The target is the arsenical resistance operon repressor from Streptococcus: MLDISSDLVVFKALADSNRLRILDYLKKGKSCACDLSDNLGIPQTALSYHMRILCQAKLVKSEQVGKWKHYQLNDNANEQLQSKIDKYFHSVNKLSSYQCKGV

The starting design is an 86-residue minibinder: GIEKLTKKFLKENKKELEKYFKKMAKLSIQSEDSDEFQEVLNDVLIEATDWIDEEVGSAQSYSNREVDIAAKVILKFFRKYKKENQ

Computed backbone of the complex, before any changes:
């Protein structure tokens, strides 16, 4: 059964240029909010907003270390995303007939 | 723009937003700079941008300035709410 609502959270999290830049940067390893803000040129307010979206989608995880939040890619983010994509694009029915219900 | 749409969101969804504003009011006793306060503010901001996407009819990519404007509009509305509910 498709859980479209849950999948949409993940796909919407990817549909933003700043969030893609954040994900690319985190390939280098765990980073603090200050480093992300400085290196990506994303002000702290906007960064905080984007990180909340990425964490809710379980693509990124956060950890409080002293005064600063640290962020890293979720270990299973790639597997999770590939599984969701497979649901929408993988053929599961070998029946050849398709009929347009124009009326 | 984003300022008008955020104001419209807040007016039209005030009842649904009270759970967030009550939590923000509790947290604001200590500081509006706390991580917990910022997390709830971001939840409202996400609700706002999701609502705006539906109102406009397509998913939007929000600039840093647009996010900042929306956040400031929400905070102004929250502070008015807090004053009225003292």
């Amino acid at each position: 059964m498709l859980d479209i609502s849950s999948d949409l959270v993940v796909f919407k999290a990817l549909a933003d240029s700043n969030r893609l830049r954040i994900l690319d940067y985190l390939k280098k390893g765990k980073s603090c909010a200050c480093d992300l803000s400085d290196n990506l040129g994303i002000p702290q307010t906007a960064l905080s907003y984007h990180m909340r979206i990425l964490c809710q989608a379980k693509l990124v995880k956060s950890e409080q270390v002293g005064k600063w939040k640290h962020y890293q890619l979720n270990d299973n983010a790639n597997e999770q995303l590939q599984s969701k994509i497979d649901k929408y694009f993988h053929s599961v029915n070998k029946l050849s007939s398709y009929q347009c219900k124009g009326v | 723009g984003i300022e008008k749409l955020t104001k419209k969101f807040l007016k039209e969804n005030k009842k649904e937003l009270e759970k967030y504003f009550k939590k923000m009011a509790k947290l604001s006793i200590q500081s509006e700079d706390s991580d917990e306060f910022q997390e709830v503010l971001n939840d409202v901001l996400i609700e706002a941008t999701d609502w705006i996407d539906e109102e406009v009819g397509s998913a939007q990519s929000y600039s840093n300035r647009e996010v900042d404007i929306a956040a400031k509009v929400i905070l102004k509305f929250f502070r008015k709410y807090k004053k009225e509910n003292q």

The site is largely helical. Target Ala46, Tyr49 and Ile53 offer nonpolar surface, bordered by Lys12, Arg52 and Lys69 and by polar residues such as Asp16, Asn18, Ser48, Gln56 and Gln64. The binder meets it with its second helix, the following loop and the start of its third helix. All structures and outcomes described here are computed, and none has been measured. Mutations always refer to the binder, and each variant is compared with the working design, the best one up to that point.

The first variant combines Asp35→Met, Asp43→Ala, Ile46→Lys and Ala71→Met, and is predicted to be severely damaging. No reliable complex emerges, so only the old contacts can guide interpretation. Binder Asp35 hydrogen-bonds to target Gln64, and binder Asp43 forms a salt bridge with target Arg52 and a hydrogen bond with Gln56. Binder Ile46 lies against target Tyr49, Arg52 and Ile53, whereas Ala71 only grazes target Thr45. Removing an acid and adding a lysine beside Arg52 is plausibly costly, but the mutations cannot be judged separately. The starting design is retained.

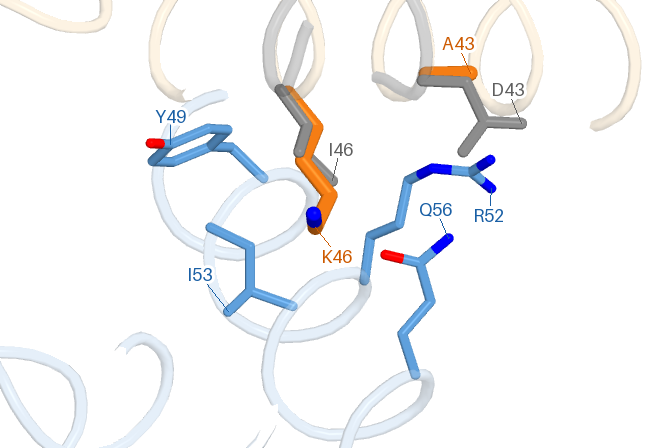
Ile46→Lys and Asp43→Ala near target Tyr49, Arg52, Ile53 and Gln56, with old side chains in gray, new ones in orange and target residues in blue. Only one of the repeated predictions is pictured each time, with dashes for its possible hydrogen bonds; the text goes by what most predictions agree on, which may be fewer bonds.

With Glu39→His, Asp43→Leu, Leu45→Met and Asp53→Ser, predicted affinity falls sharply. The binder again has no dependable placement. In the working design, its Glu39, Asp43 and Asp53 pair with target Lys69, Arg52 and Lys12, respectively, and its Leu45 rests on target Tyr49. The variant strips negative charge from a face that meets basic residues, which may account for the result.

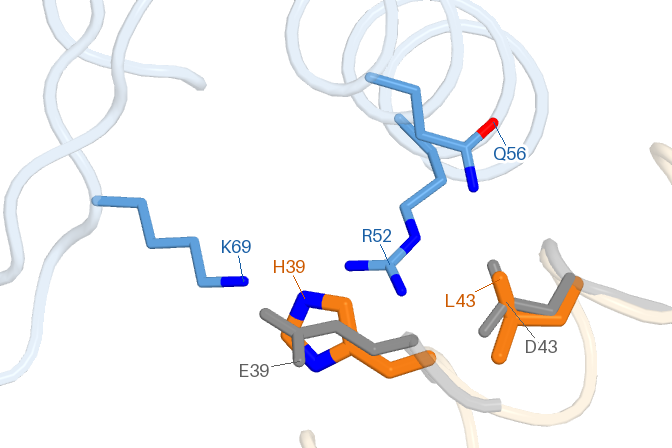
Glu39→His and Asp43→Leu beside target Arg52, Gln56 and Lys69.

Asp43→Ser alone is computed to be strongly unfavorable. The modelling cannot settle on a bound structure. Serine is polar but uncharged and shorter than aspartate, so it cannot form the salt bridge to target Arg52 and may not reach Gln56. This second-helix position appears to be an anchor, and its loss could have been enough to undermine both earlier variants.

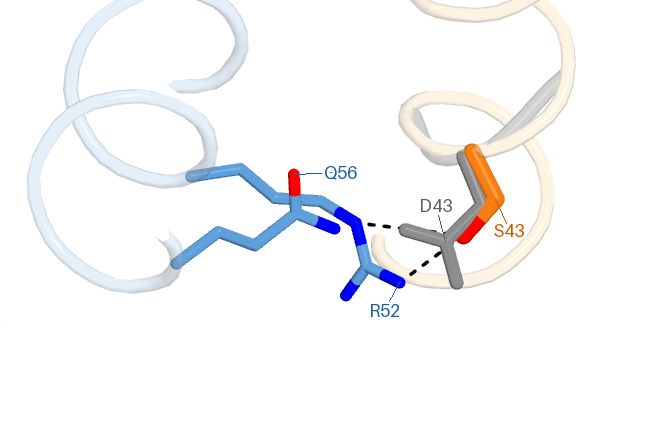
Asp43→Ser with target Arg52 and Gln56.

The set Glu39→Gln, Asp50→Glu, Tyr62→His and Val67→Tyr is expected to hurt considerably. Its bound arrangement is too uncertain to read. Gln39 lacks the charge that paired with target Lys69, and Glu50 lengthens the acid that paired with target Lys12. Binder Tyr62, in the loop, has only marginal contact with target Asp16 and Tyr49. Binder Val67 fits against target Ala46 and Tyr49, where a tyrosine might be too large, although no single cause is established.

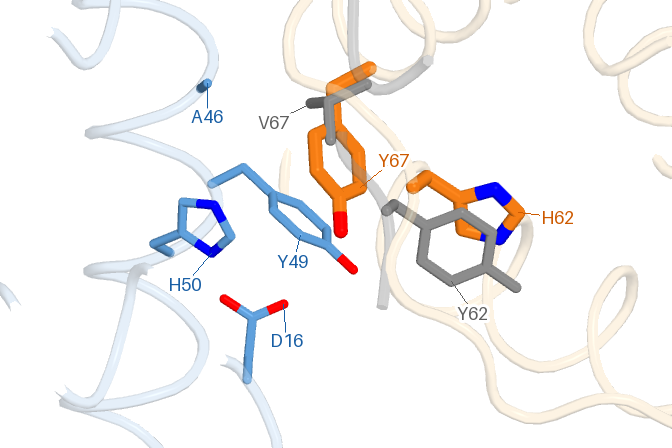
Val67→Tyr and Tyr62→His near target Asp16, Ala46, Tyr49 and His50.

Leu45→Phe is predicted to be damaging. The original leucine, on the second helix, packs against target Tyr49, and the variant yields no trustworthy complex. A rigid aromatic ring may fit this space less well than a branched aliphatic side chain. The starting sequence remains the working design.

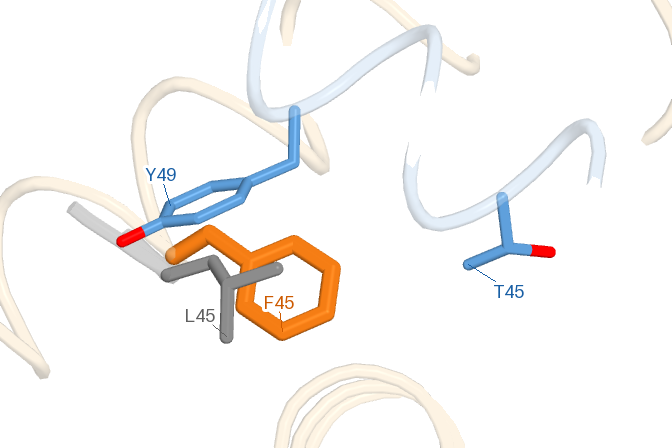
Leu45→Phe beside target Thr45 and Tyr49.

Predicted affinity rises with Asp68→Val. The aspartate, on the third helix, scarcely reaches target Thr45, whereas valine packs against it. A small hydrophobic side chain probably suits the threonine methyl group and avoids the cost of shielding an unpaired charge from water. Val68 enters the working design.

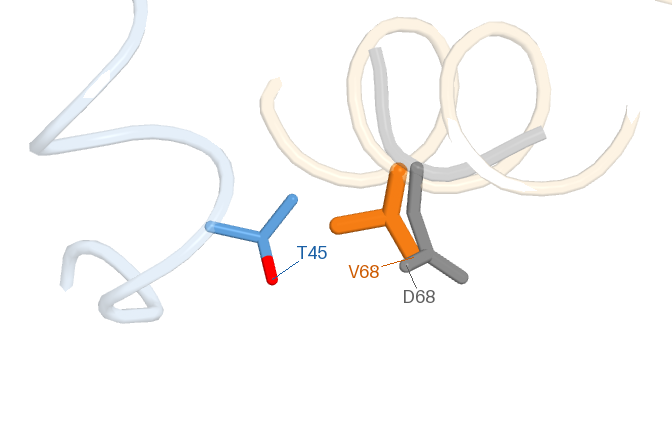
Asp68→Val next to target Thr45.

Asp35→Ser is predicted to be tolerated, with essentially no change. The aspartate, on the second helix, hydrogen-bonds to target Gln64 and lies against Lys69, while serine hydrogen-bonds to Lys69 instead. One polar interaction seems to substitute for another, suggesting that charge is not essential here. The mutation is not carried forward at this stage.

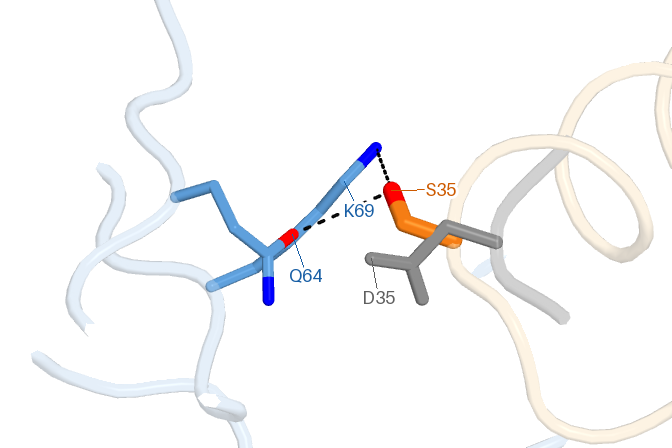
Asp35→Ser with target Gln64 and Lys69.

Leu45→Phe, now in the Val68 background, is computed to be unfavorable. This time the contacts can be read. Phenylalanine still packs against target Tyr49, but the hydrogen bond from binder Thr49 to that tyrosine disappears. The larger ring may disturb the fit around the tyrosine, and Leu45 is kept.

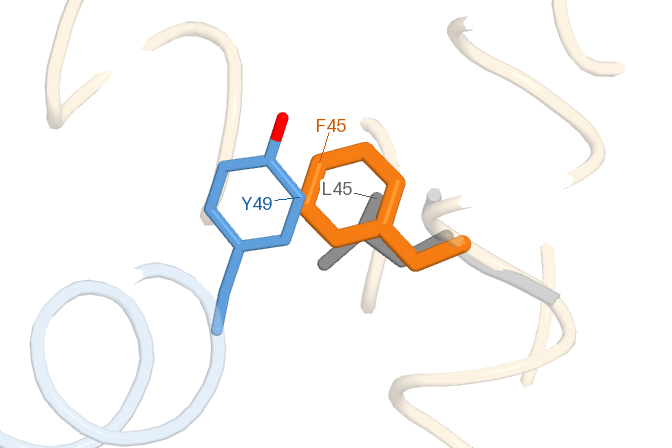
Leu45→Phe against target Tyr49.

For Thr49→Tyr, predicted affinity falls. The binder's threonine, one helical turn beyond Leu45, both packs against and hydrogen-bonds to target Tyr49, and its replacement preserves only the packing. Elsewhere, binder Asn42 gains contact with target Tyr49 and binder Asn64 gains a hydrogen bond to target His50, but these evidently do not compensate. As in the preceding variant, a poorer outcome accompanies loss of the threonine's hydrogen bond, so Thr49 stays.

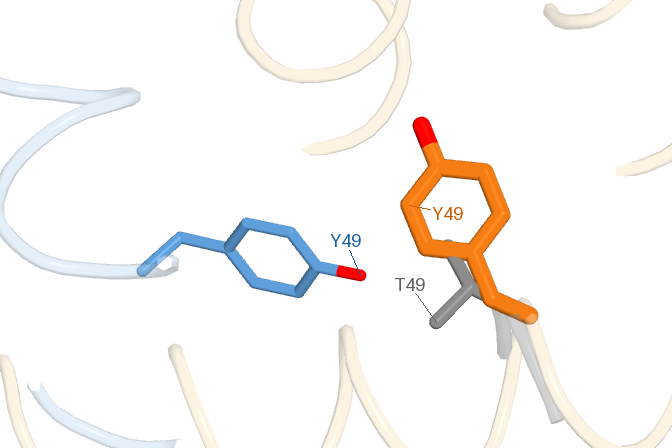
Binder Thr49→Tyr against target Tyr49.

Leu45→Tyr is expected to hurt severely. No credible complex is available to show what replaces the leucine's contact with target Tyr49. Together with the phenylalanine results, this suggests that position 45 has little room for an aromatic ring, and the added hydroxyl may worsen the fit. The working design is unchanged.

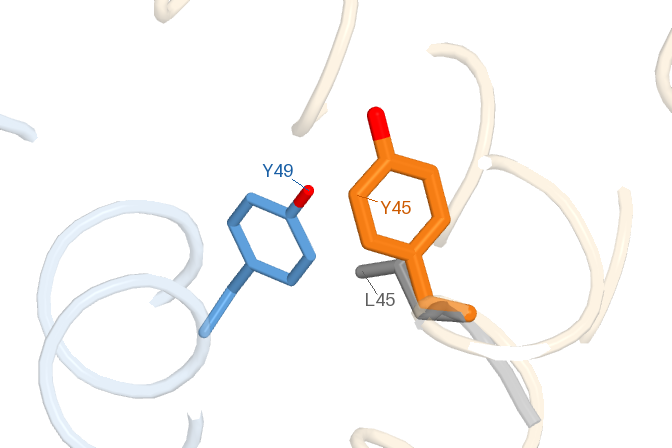
Leu45→Tyr near target Tyr49.

Tyr62→Pro is predicted to be strongly advantageous. Direct contacts do not explain the gain: tyrosine only brushes target Asp16, Asn18 and Tyr49, and proline only brushes Asp16 and Tyr49. The differences lie elsewhere. Binder Ser61 gains a hydrogen bond to the backbone of target Ala15, and binder Glu39 gains packing and a salt bridge with target Arg52, while binder Asp50 loses its salt bridge to target Lys12. Proline restricts backbone motion and may hold the loop in a shape that seats the whole binder better. Pro62 joins Val68 in the working design.

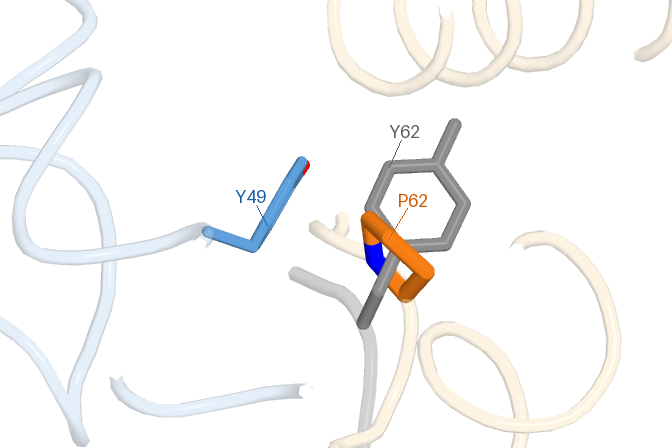
Tyr62→Pro near target Tyr49.

The combination of Asp35→Ser, Glu39→Asp, Asp53→Ala and Gln60→Glu is computed to be favorable. In this background binder Asp35 merely lies against target Lys69, whereas Ser35 hydrogen-bonds to both Gln64 and Lys69. The shorter Asp39 preserves the glutamate's packing on target Arg52 and its salt bridges to Arg52 and Lys69. Binder positions 53 and 60 make no persistent target contact before or after. The serine's bonds are a possible source of the gain, but that mutation was neutral on its own earlier, and credit belongs to the set. All four are carried forward.

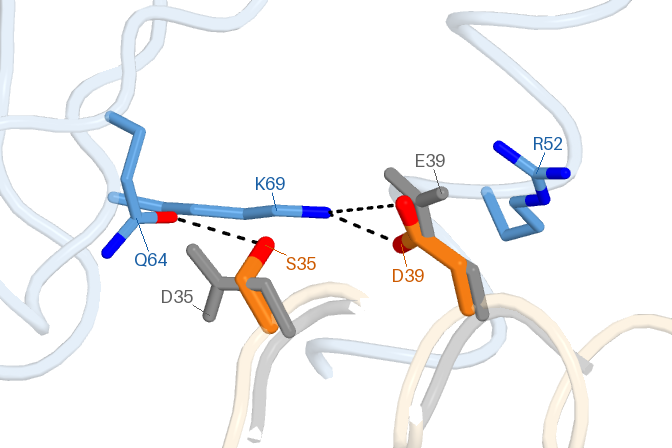
Glu39→Asp and Asp35→Ser with target Arg52, Gln64 and Lys69.

Asn64→Phe is predicted to be damaging. The asparagine, near the start of the third helix, hydrogen-bonds to target Asn18 and His50 and packs on Ala46. Phenylalanine spreads across target Asn18, Ile42, Pro43 and Ala46 but cannot form those hydrogen bonds. Binder Pro62 gains packing on target Tyr49, while binder Ser61 loses its bond to the target Ala15 backbone and its packing on Asp16, and binder Val68 loses contact with target Pro43. Broader nonpolar contact appears to be a poor exchange for a compact polar fit, and Asn64 is retained.

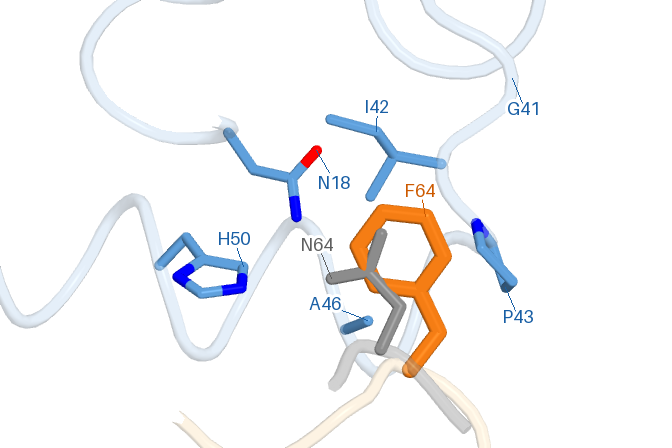
Asn64→Phe among target Asn18, Ile42, Pro43, Ala46 and His50.

Predicted affinity falls steeply with Ser35→Leu, Asp39→Lys, Asp43→Tyr and Asn64→Gln. The binder's position on the target becomes uncertain. Leu35 cannot reproduce the serine's hydrogen bonds, Lys39 puts a positive charge where an acid met target Arg52 and Lys69, and Tyr43 removes the anchoring aspartate. Gln64 keeps the binder's amide at greater length, but its own effect cannot be read amid these changes. None is kept.

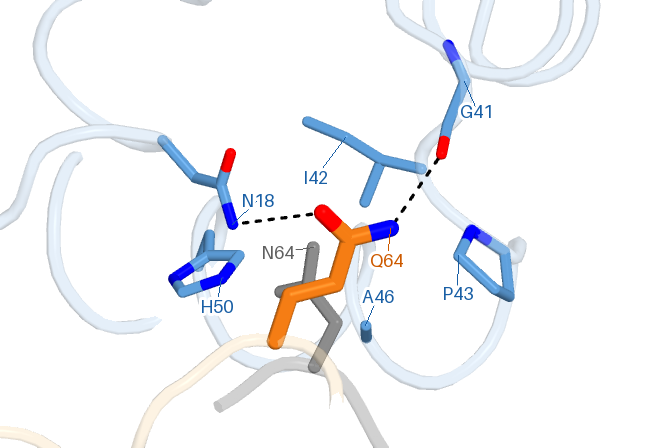
Asn64→Gln near target Asn18, Ile42, Pro43, Ala46 and His50.

The variant carrying Asp43→Glu, Ser61→Ala, Asn64→Asp and Ala71→Gly is computed to be strongly unfavorable. Many contacts nevertheless survive. Binder Glu43 keeps the interactions with target Arg52 and Gln56 and adds packing on Arg52, and binder Asp64 keeps those of the asparagine. Ala61 loses the hydrogen bonds to target Ala15 and Asp16, and Gly71 loses the faint contact with target Thr45. Binder Asn42 also loses its bond to the target Ser48 backbone, and Val68 its packing on target Pro43. A longer acid might shift the second helix, and glycine might destabilize the third, but the contacts do not identify the cause. The working design stands.

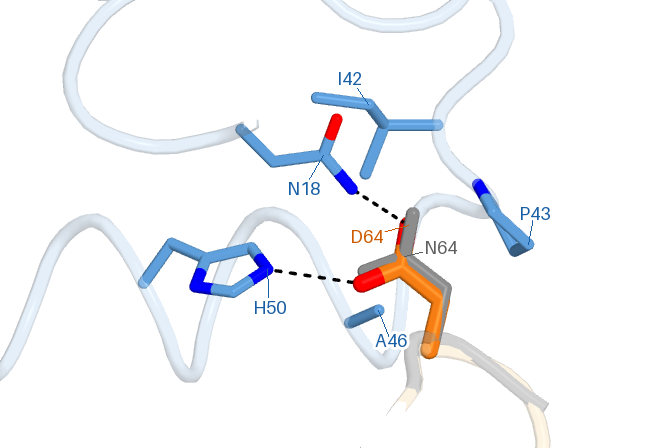
Asn64→Asp with target Asn18, Ile42, Pro43, Ala46 and His50.

Together, Gly1→Ser, Lys8→Arg, Leu41→Phe and Ser61→Pro are predicted to be tolerated, with no clear gain or loss. The first three positions have no lasting contact with the target in either form. Binder Pro61 still packs on target Asp16 but gives up the serine's hydrogen bonds to Ala15 and Asp16, and Val68 loses its packing on target Thr45. The serine's bonds therefore seem dispensable in this combination, perhaps because added loop rigidity offsets them. The variant is not adopted.

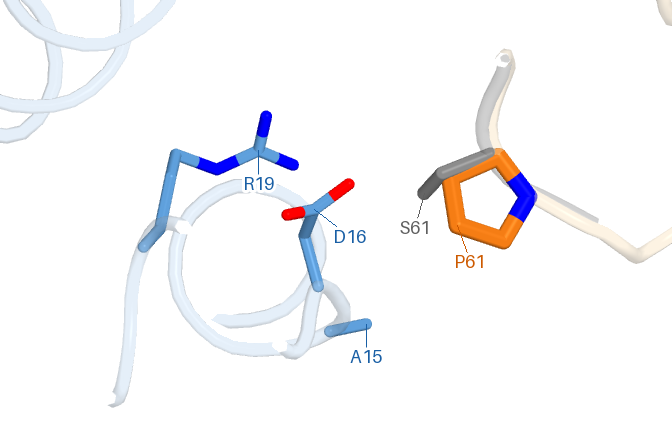
Ser61→Pro near target Ala15, Asp16 and Arg19.

The best design overall carries Asp35→Ser, Glu39→Asp, Asp53→Ala, Gln60→Glu, Tyr62→Pro and Asp68→Val. It is predicted to be far more favorable than the start, and its interface is modelled with confidence: GIEKLTKKFLKENKKELEKYFKKMAKLSIQSEDSSEFQDVLNDVLIEATDWIAEEVGSAESPSNREVVIAAKVILKFFRKYKKENQ

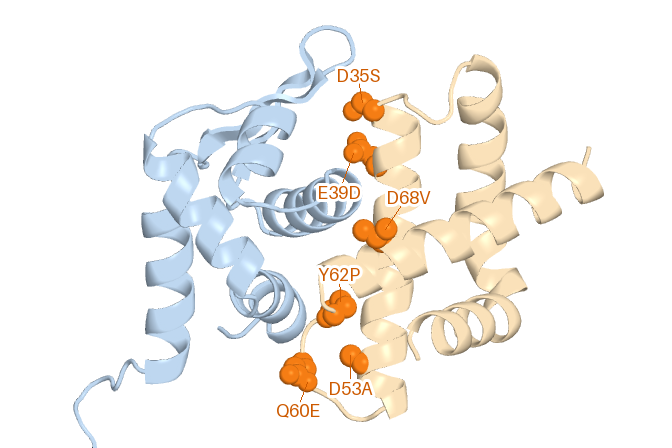
The final complex, with the target in pale blue, the binder in pale orange and side chains that differ from the start as orange spheres.

The predictions favor a binder that meets target Arg52 and Lys69 with acids. Asp43, which also bonds to target Gln56, has the clearest support, while position 39 makes its salt bridges as either aspartate or glutamate. Alongside them, binder Ser35 bonds to target Gln64 and Lys69, and binder Asn42 to target Ser48. Around target Tyr49, the preferred side chains are of modest size: Leu45, the hydrogen-bonding Thr49, and Ile46 and Val67, the last two changed only in combinations. Further along the binder, the predictions favor proline at loop position 62, a compact polar asparagine at 64 for target Asn18 and His50, and a small hydrophobic valine at 68 for target Pro43 and Thr45. They disfavor losing the acid at 43 and placing aromatic rings at 45, 49 or 64, even where a ring adds contact.